# A minibinder at the cysteine site of a transglutaminase-like protein

A cysteine sits at the centre of this site, with a tryptophan, a glycine-containing loop and an acidic patch in the surrounding surface. The target is classed among the transglutaminase-like enzymes, putative cysteine proteases, and the binder is a three-helix protein of 65 residues. All structures and effects described here are computed rather than measured, and real binding may differ.

Target sequence: MELIQQNPDLSAYLAADEVIDHHHPVVRATAARLASNAADSYAYARLAFEYVRDVIPHSQDAGDPRVTWRASDVLEQATGICYAKAHALAALLRAEDIPTALCYQRLGVLHGLIAVRFNGAWHRQDPRGNKPGVNAQFSLTGEQLAFVPDPDAGEEDDPILYTTPPPTILKPLKSANDRDQLWSDLPTALA

Starting binder: MSVAEKALELFEKYIRRAERQGSEEAVEIFKEKKRRYEERFEKSKGEEAEEVYKEFKYSLISYLV

A model of the two together, with the target as the first chain:
């Protein structure tokens, strides 16, 4: 599948904003700690991926009622669903000058993940969290995502690489008072 | 499409995904959820059937989010 940049300027995928707030001290401190154990950008990206995948609990899997969306809050509160965990990983990667995009899959509900820029190409990575039937791994030589869309069920990858979460994703996260309320309003399509 | 038909398609989707990804554990988890759904559905009446379906649908959707 060919991935399509929403913004033709690669520097837009390094930007900080309200959601991907990689100048925040919590993000900088986490990135610095991970970088101290990494010999190069590849090692850093893998460590950042594994940190978000494994160390930040998925809110639903952990029974946490809180809803996070801002990258610094995800890291500080140690909770988030797929969209929020993708925001945290994007912030950690951008903090170390690795261009990172948000992207999505339509699986009957929207699933959120990231793409990272290495060696002149985009590579999707899925930091949701592993569990039975989910074995996401960091890879630059082939994808190993949490989910593969089933075209017979009308599921598909969205090819667009976003610089920040679109309103369809962000508004429900900001509006929900807790995860139970969010679950009744999960987005199913980007348009 | 009836609630029963919607539920069948939904569970088949999750079981098929687990089979494609090679996880026997996930397959058994979804088959057990399907069995529990069928038990709850059989005992349900009228509008309750739709609420049982929604409960299990949300449980399954949680897997993808």
């Amino acid at each position: 599948m060919e991935l399509i940049q929403q913004n033709p300027d690669l520097s837009a995928y390094l930007a900080a904003d309200e959601v991907i707030d990689h100048h925040h001290p919590v993000v900088r401190a986490t990135a610095a700690r991970l970088a101290s154990n990494a010999a190069d950008s590849y090692a850093y990206a893998r460590l950042a991926f594994e940190y978000v995948r494994d160390v930040i609990p998925h809110s639903q899997d952990a029974g946490d009622p809180r809803v996070t969306w801002r990258a610094s809050d995800v890291l500080e509160q140690a909770t988030g669903i797929c969209y929020a965990k993708a925001h945290a990983l994007a912030a950690l990667l951008r903090a170390e000058d690795i261009p990172t995009a948000l992207c999505y899959q339509r699986l009957g509900v929207l699933h959120g993940l990231i793409a990272v820029r290495f060696n002149g190409a985009w590579h999707r990575q899925d930091p949701r969290g592993n569990k039975p039937g989910v074995n996401a791994q960091f890879s630059l030589t082939g994808e190993q995502l949490a989910f593969v869309p089933d075209p017979d069920a009308g599921e598909e990858d969205d090819p667009i690489l976003y610089t920040t979460p679109p309103p369809t994703i962000l508004k429900p996260l900001k509006s929900a008072n807790d995860r139970d309320q969010l679950w009744s309003d999960l987005p199913t399509a980007l348009a | 499409m009836s609630v029963a038909e919607k539920a069948l398609e939904l569970f088949e989707k999750y079981i098929r995904r687990a089979e494609r990804q090679g996880s026997e554990e996930a397959v058994e988890i979804f088959k057990e959820k399907k069995r529990r759904y069928e038990e709850r559905f059989e005992k349900s009446k009228g509008e309750e059937a739709e609420e049982v379906y929604k409960e299990f649908k949300y449980s399954l959707i949680s897997y993808l989010v």

Each trial mutates the working design, the best binder so far, and is compared with it. Mutations always refer to the binder.

## The C-terminal tip and helix 2

The first trial is p.Glu25Gln/p.Val65Trp. Glu25, in helix 2, rests on target Pro132. Val65, the last residue, lies against target Cys82, Val109, Trp183 and Leu186, and its backbone hydrogen-bonds to His58 and Cys82. After these mutations, the predicted affinity is much lower, and both are dropped. The variant has no reliable placement on the target. Tryptophan may be too large for the space around valine, although the pair does not separate the two effects.

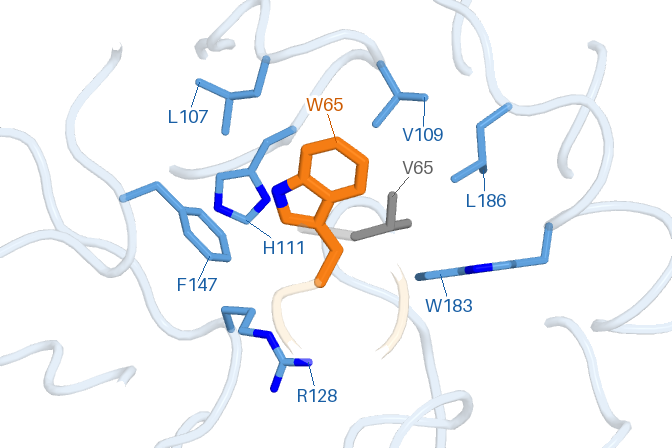
The p.Val65Trp site with target Val109, Trp183 and Leu186; in close-ups the old side chain is gray, the new one orange and target residues blue. Only one of the repeated predictions is pictured each time, with dashes for its possible hydrogen bonds; the description keeps to bonds found in a majority of the models.

Next, p.Tyr63Pro replaces a helix 3 tyrosine that contacts target Lys131, Gly133, Val134 and Phe147 and hydrogen-bonds to the backbone of Pro132 and Gly133. The modelled grip loosens sharply, so Tyr63 stays. No convincing complex forms. Proline lacks both the aromatic ring and the hydroxyl, and it probably distorts the helix too.

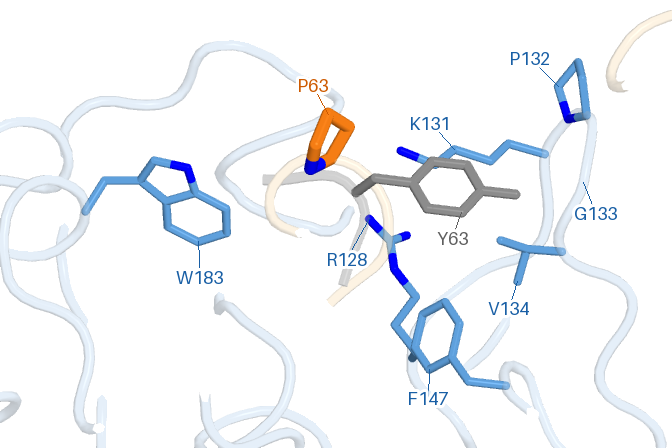
The p.Tyr63Pro site with target Lys131, Pro132, Gly133, Val134 and Phe147.

In p.Val27Met, the mutated helix 2 residue has no lasting contact with the target. The predicted effect on binding is favorable, and Met27 enters the working design. Methionine makes no steady target contact either, so the interface does not explain the gain. Its longer, flexible side chain may suit the binder's own helix or packing better than branched valine.

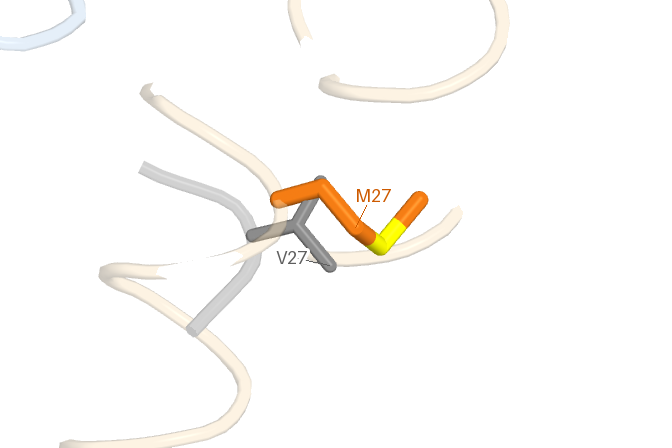
The p.Val27Met site, with no target residue close enough to be drawn.

## The edges of the interface and the Trp183 side

The mutation p.Gln21Asn shortens a helix 1 side chain that leans on target Val148. The computed affinity is lower, and Gln21 is kept. Asparagine only grazes Val148, and binder Arg20 loses its salt bridge to target Asp152. The same amide on a shorter stem seems to lack the necessary reach.

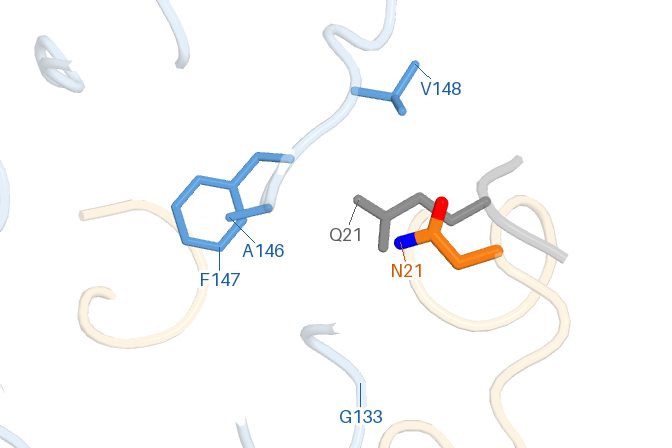
The p.Gln21Asn site with target Gly133, Ala146, Phe147 and Val148.

The next trial is p.Glu38Leu/p.Tyr58Asn. Glu38, in helix 2, has no steady target partner. Tyr58, in helix 3, lies against target Trp183 and Ser184, with a backbone hydrogen bond to Trp183. The predicted grip loosens, and neither mutation is retained. Leu38 makes no stable contact, while Asn58 keeps both interactions with Trp183 but loses Ser184. Binder Ser62 gains contact with Trp183. A shorter reach at position 58 could be the cost, but so could an effect of Leu38 on the binder itself.

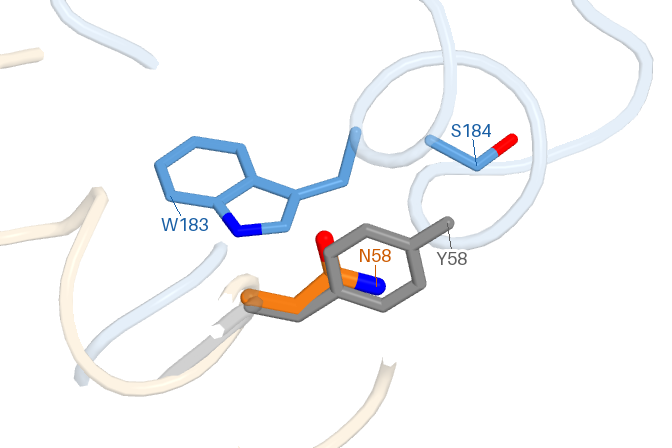
The p.Tyr58Asn site with target Trp183 and Ser184.

With p.Ser62Gly, helix 3 gives up a serine that hydrogen-bonds to target Lys131 and, through its backbone, to Arg128. The expected effect on binding is about neutral, and the working design stands. Glycine keeps the Arg128 bond and loses the one to Lys131. Elsewhere, binder Gln21 and Ser23 gain bonds to the target backbone, while Glu25 and Tyr63 lose such bonds and Arg20 loses its bridge to Asp152. The serine hydroxyl appears dispensable, perhaps because these shifts offset each other.

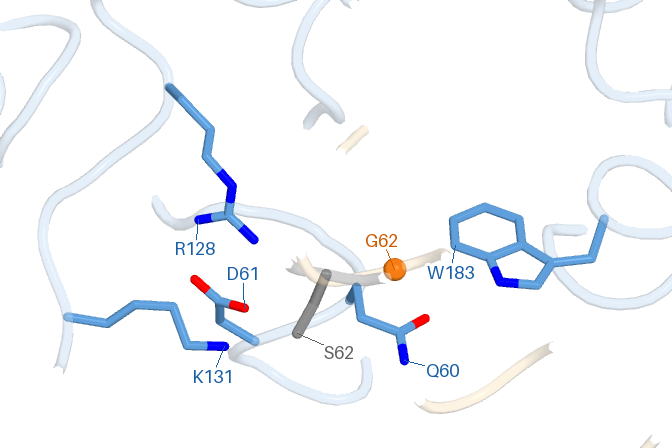
The p.Ser62Gly site with target Gln60, Arg128, Lys131 and Trp183.

In the loop after helix 1, p.Ser23Leu replaces a residue that just brushes target Gly133. The predicted affinity is essentially the same, so Ser23 remains. Leucine finds no steady partner. Binder Gln21 gains a bond to the backbone of target Val148, and Glu25 loses its bond to Gly133. Added hydrophobic surface probably achieves little when it has nothing to cover.

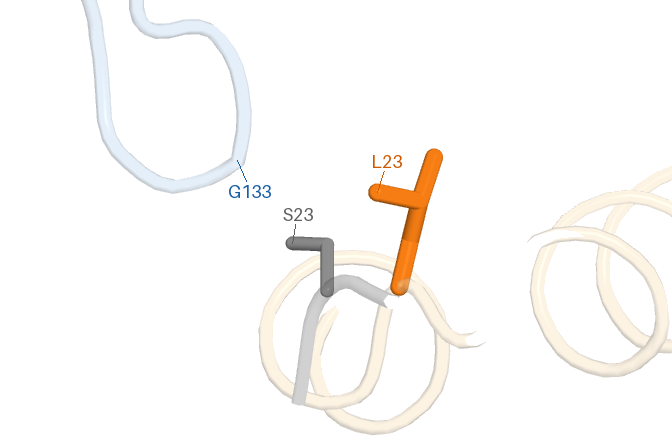
The p.Ser23Leu site with target Gly133.

## The Pro132 loop and the end of helix 3

The pair p.Glu25Lys/p.Leu64Ile alters residues on different helices. In the working design, Glu25 contacts target Pro132 and Gly133 and hydrogen-bonds to the Gly133 backbone, while Leu64 sits on target Leu107 and Val109. The modelled grip loosens, and both mutations are set aside.

Lys25 keeps only Pro132. Ile64 adds contacts with target His111 and Phe147 and backbone bonds to His111 and Arg128, and binder Lys13 gains contacts too. However, binder Arg17, Arg20 and Tyr58 lose their polar links to target Val148, Asp152 and Trp183, respectively. Local gains may be paid for by a shift of the whole binder, though neither mutation can be singled out.

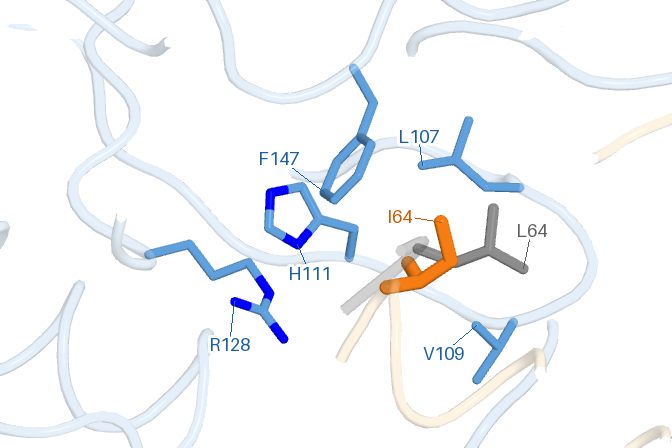
The p.Leu64Ile site with target Leu107, Val109, His111, Arg128 and Phe147.

The mutation p.Ile29Thr changes a helix 2 residue that packs against target Pro132. The predicted effect on binding is strongly unfavorable, and Ile29 stays. Threonine no longer holds the proline, and binder Glu25 and Tyr63 lose their hydrogen bonds to the same loop. New bonds from binder Lys13 and Ser62 do not compensate. A proline ring offers a nonpolar face, and covering it with isoleucine likely keeps the neighboring polar groups aligned.

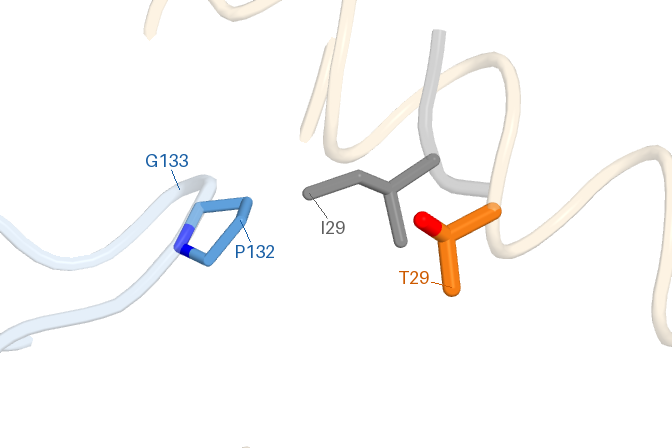
The p.Ile29Thr site with target Pro132 and Gly133.

In p.Ser62Glu/p.Tyr63Glu, adjacent residues become acidic. Ser62 bonds to target Arg128 and Lys131, while Tyr63 lies along Lys131, Gly133 and Val134 and bonds to the Pro132 backbone. The computed affinity is far lower, and the pair is discarded. The binder has no dependable position on the target. As with Pro63, losing the tyrosine is a plausible cause, though Glu62 may contribute.

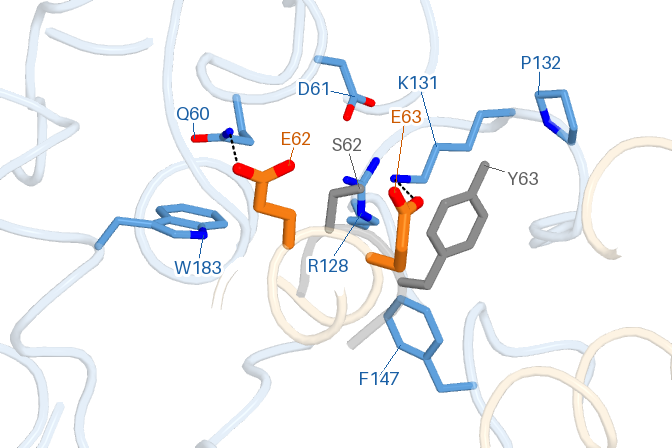
The p.Ser62Glu/p.Tyr63Glu sites with target Asp61, Arg128, Lys131, Pro132 and Phe147.

## Helix 1 and the acidic patch

The mutation p.Glu9Lys reverses a charge on helix 1 that has no persistent target contact. The predicted grip loosens, so Glu9 is retained. Lys9 also lacks a steady partner. Binder Ser62 gains contact with target Trp183 and Glu25 loses its Gly133 bond, but these distant changes offer no clear explanation.

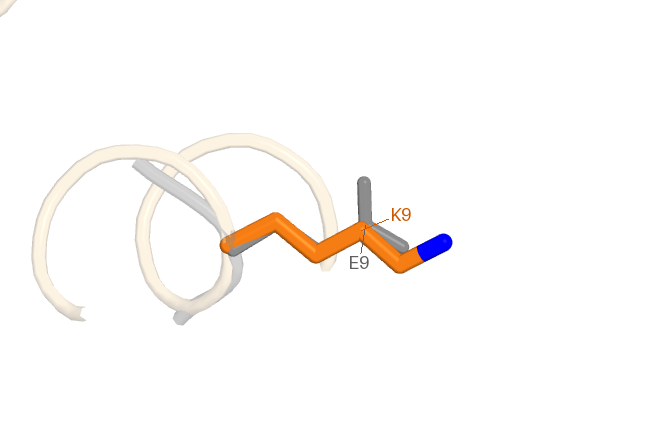
The p.Glu9Lys site, with no target residue near enough to be shown.

Further along the helix comes p.Lys13Tyr/p.Arg20Lys. Lys13 only skims target Leu107 and Glu155. Arg20 lies against target Asp150 and Pro151 and forms salt bridges with Asp150 and Asp152. The expected effect on binding is favorable, and both mutations join Met27 in the working design.

Tyr13 packs against Glu155 and hydrogen-bonds to it. Lys20 loses Pro151 but preserves the salt bridges. A rigid ring carrying a hydroxyl may engage Glu155 more steadily than a flexible lysine does, but neither mutation is tested alone, so the credit belongs to the pair.

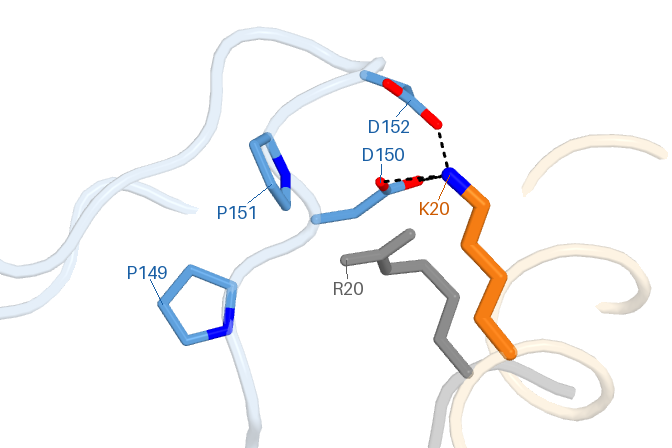
The p.Arg20Lys site with target Pro149, Asp150, Pro151 and Asp152.

## Helix 3 and the Cys82 pocket

The mutation p.Val65Tyr acts on the terminal valine, which nestles among target Cys82, Val109, Trp183 and Leu186, its backbone now bonded to His58 and Arg128. The predicted affinity is much lower, and Val65 stays. No credible bound arrangement emerges. This mutation is made alone, so the loss traces to position 65. Together with the earlier tryptophan variant, it suggests a pocket too small for an aromatic ring.

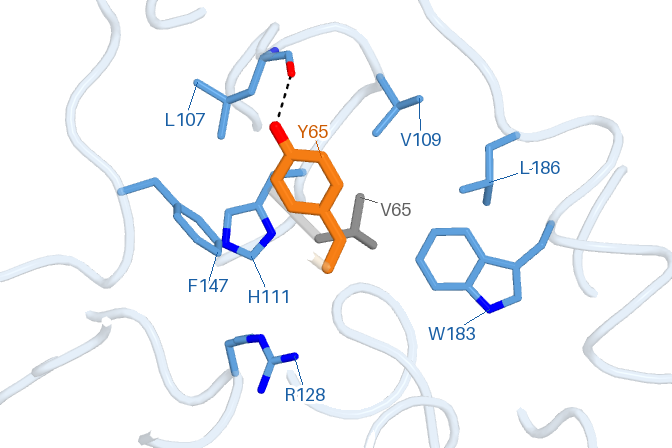
The p.Val65Tyr site with target Val109, His111, Arg128, Trp183 and Leu186.

With p.Tyr58Lys, lysine replaces the ring lying against target Trp183 and Ser184. The modelled grip neither tightens nor loosens appreciably, and Tyr58 is kept. Lysine preserves the packing and backbone bond with Trp183 and hydrogen-bonds to Ser184. An aromatic ring thus seems optional here. Reach may matter more, which would also fit the shorter Asn58.

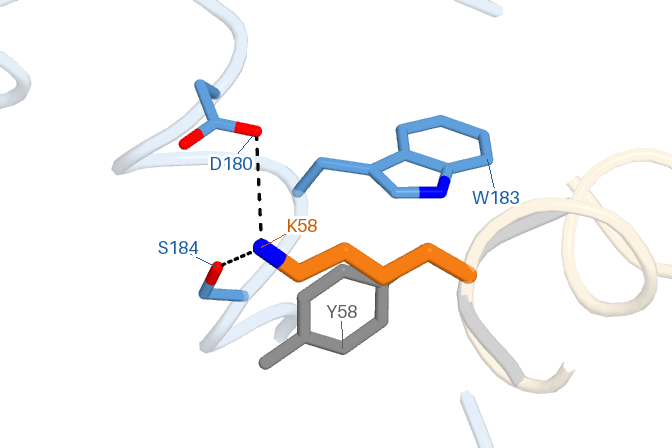
The p.Tyr58Lys site with target Asp180, Trp183 and Ser184.

The pair p.Ser62Glu/p.Tyr63Trp revisits the serine bonded to target Arg128 and Lys131 and the tyrosine spread along the Lys131–Val134 loop. The predicted effect on binding is unfavorable, and the working design is unchanged.

Glu62 keeps the Arg128 bond, contacts target Gln60 and forms a salt bridge with Lys131, but it sits close to the like charge of Asp61. Trp63 keeps Lys131 and the Pro132 bond while losing Gly133 and Val134. Repulsion, poorer ring fit or both could be responsible. A complex still forms with Glu62, which points to Glu63 as the likelier cause of the earlier collapse.

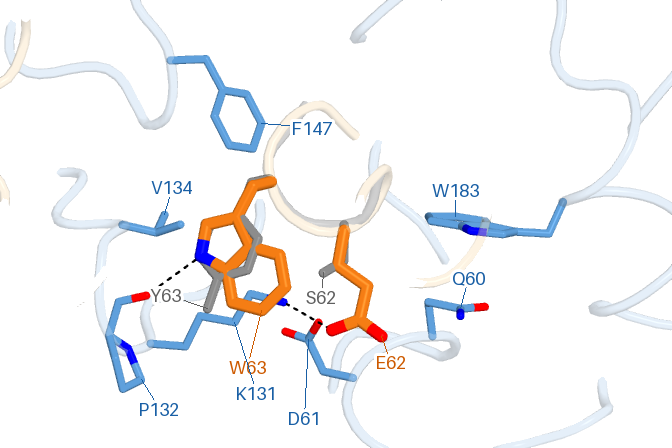
The p.Ser62Glu/p.Tyr63Trp sites with target Gln60, Asp61, Lys131, Pro132 and Val134.

## The whole interface

The best design carries p.Lys13Tyr/p.Arg20Lys/p.Val27Met. It is predicted to bind far better than the starting binder, with a confidently modelled interface.

Final binder: MSVAEKALELFEYYIRRAEKQGSEEAMEIFKEKKRRYEERFEKSKGEEAEEVYKEFKYSLISYLV

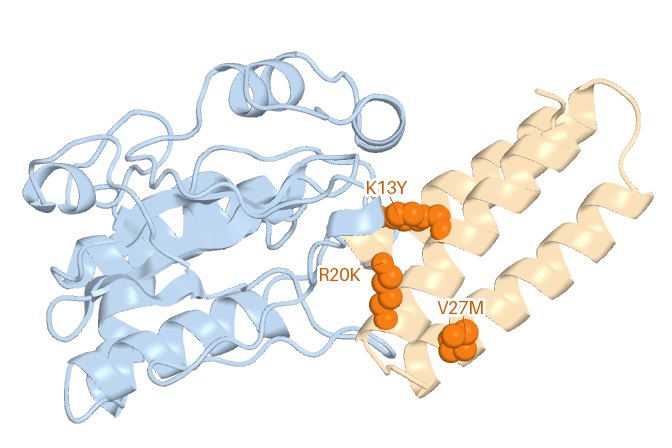
The final complex, with the target pale blue, the binder pale orange and side chains that differ from the start as orange spheres.

The predictions favor a compact hydrophobic residue at binder position 65, with valine beside target Cys82 and its backbone free to bond to His58 and Arg128. They favor tyrosine at 63 and isoleucine at 29 to hold the target's Pro132 loop, supported by Glu25. Binder Leu64 covers target Leu107 and Val109, and Ile61 meets Trp183.

At the target's acidic patch, the preferred combination is binder Tyr13 and Arg17 against Glu155, with a positive charge at 20 for Asp150 and Asp152. Glutamine is favored over asparagine at 21, and methionine over valine at 27, away from the target. Position 58 accepts long side chains such as tyrosine or lysine, 62 accepts serine or glycine, and 23 tolerates leucine.

The predictions argue against aromatic bulk at 65, replacing Tyr63, a small polar residue at 29 and lysine at 9. More tentatively, they discourage an acid at 62, next to the target's Asp61.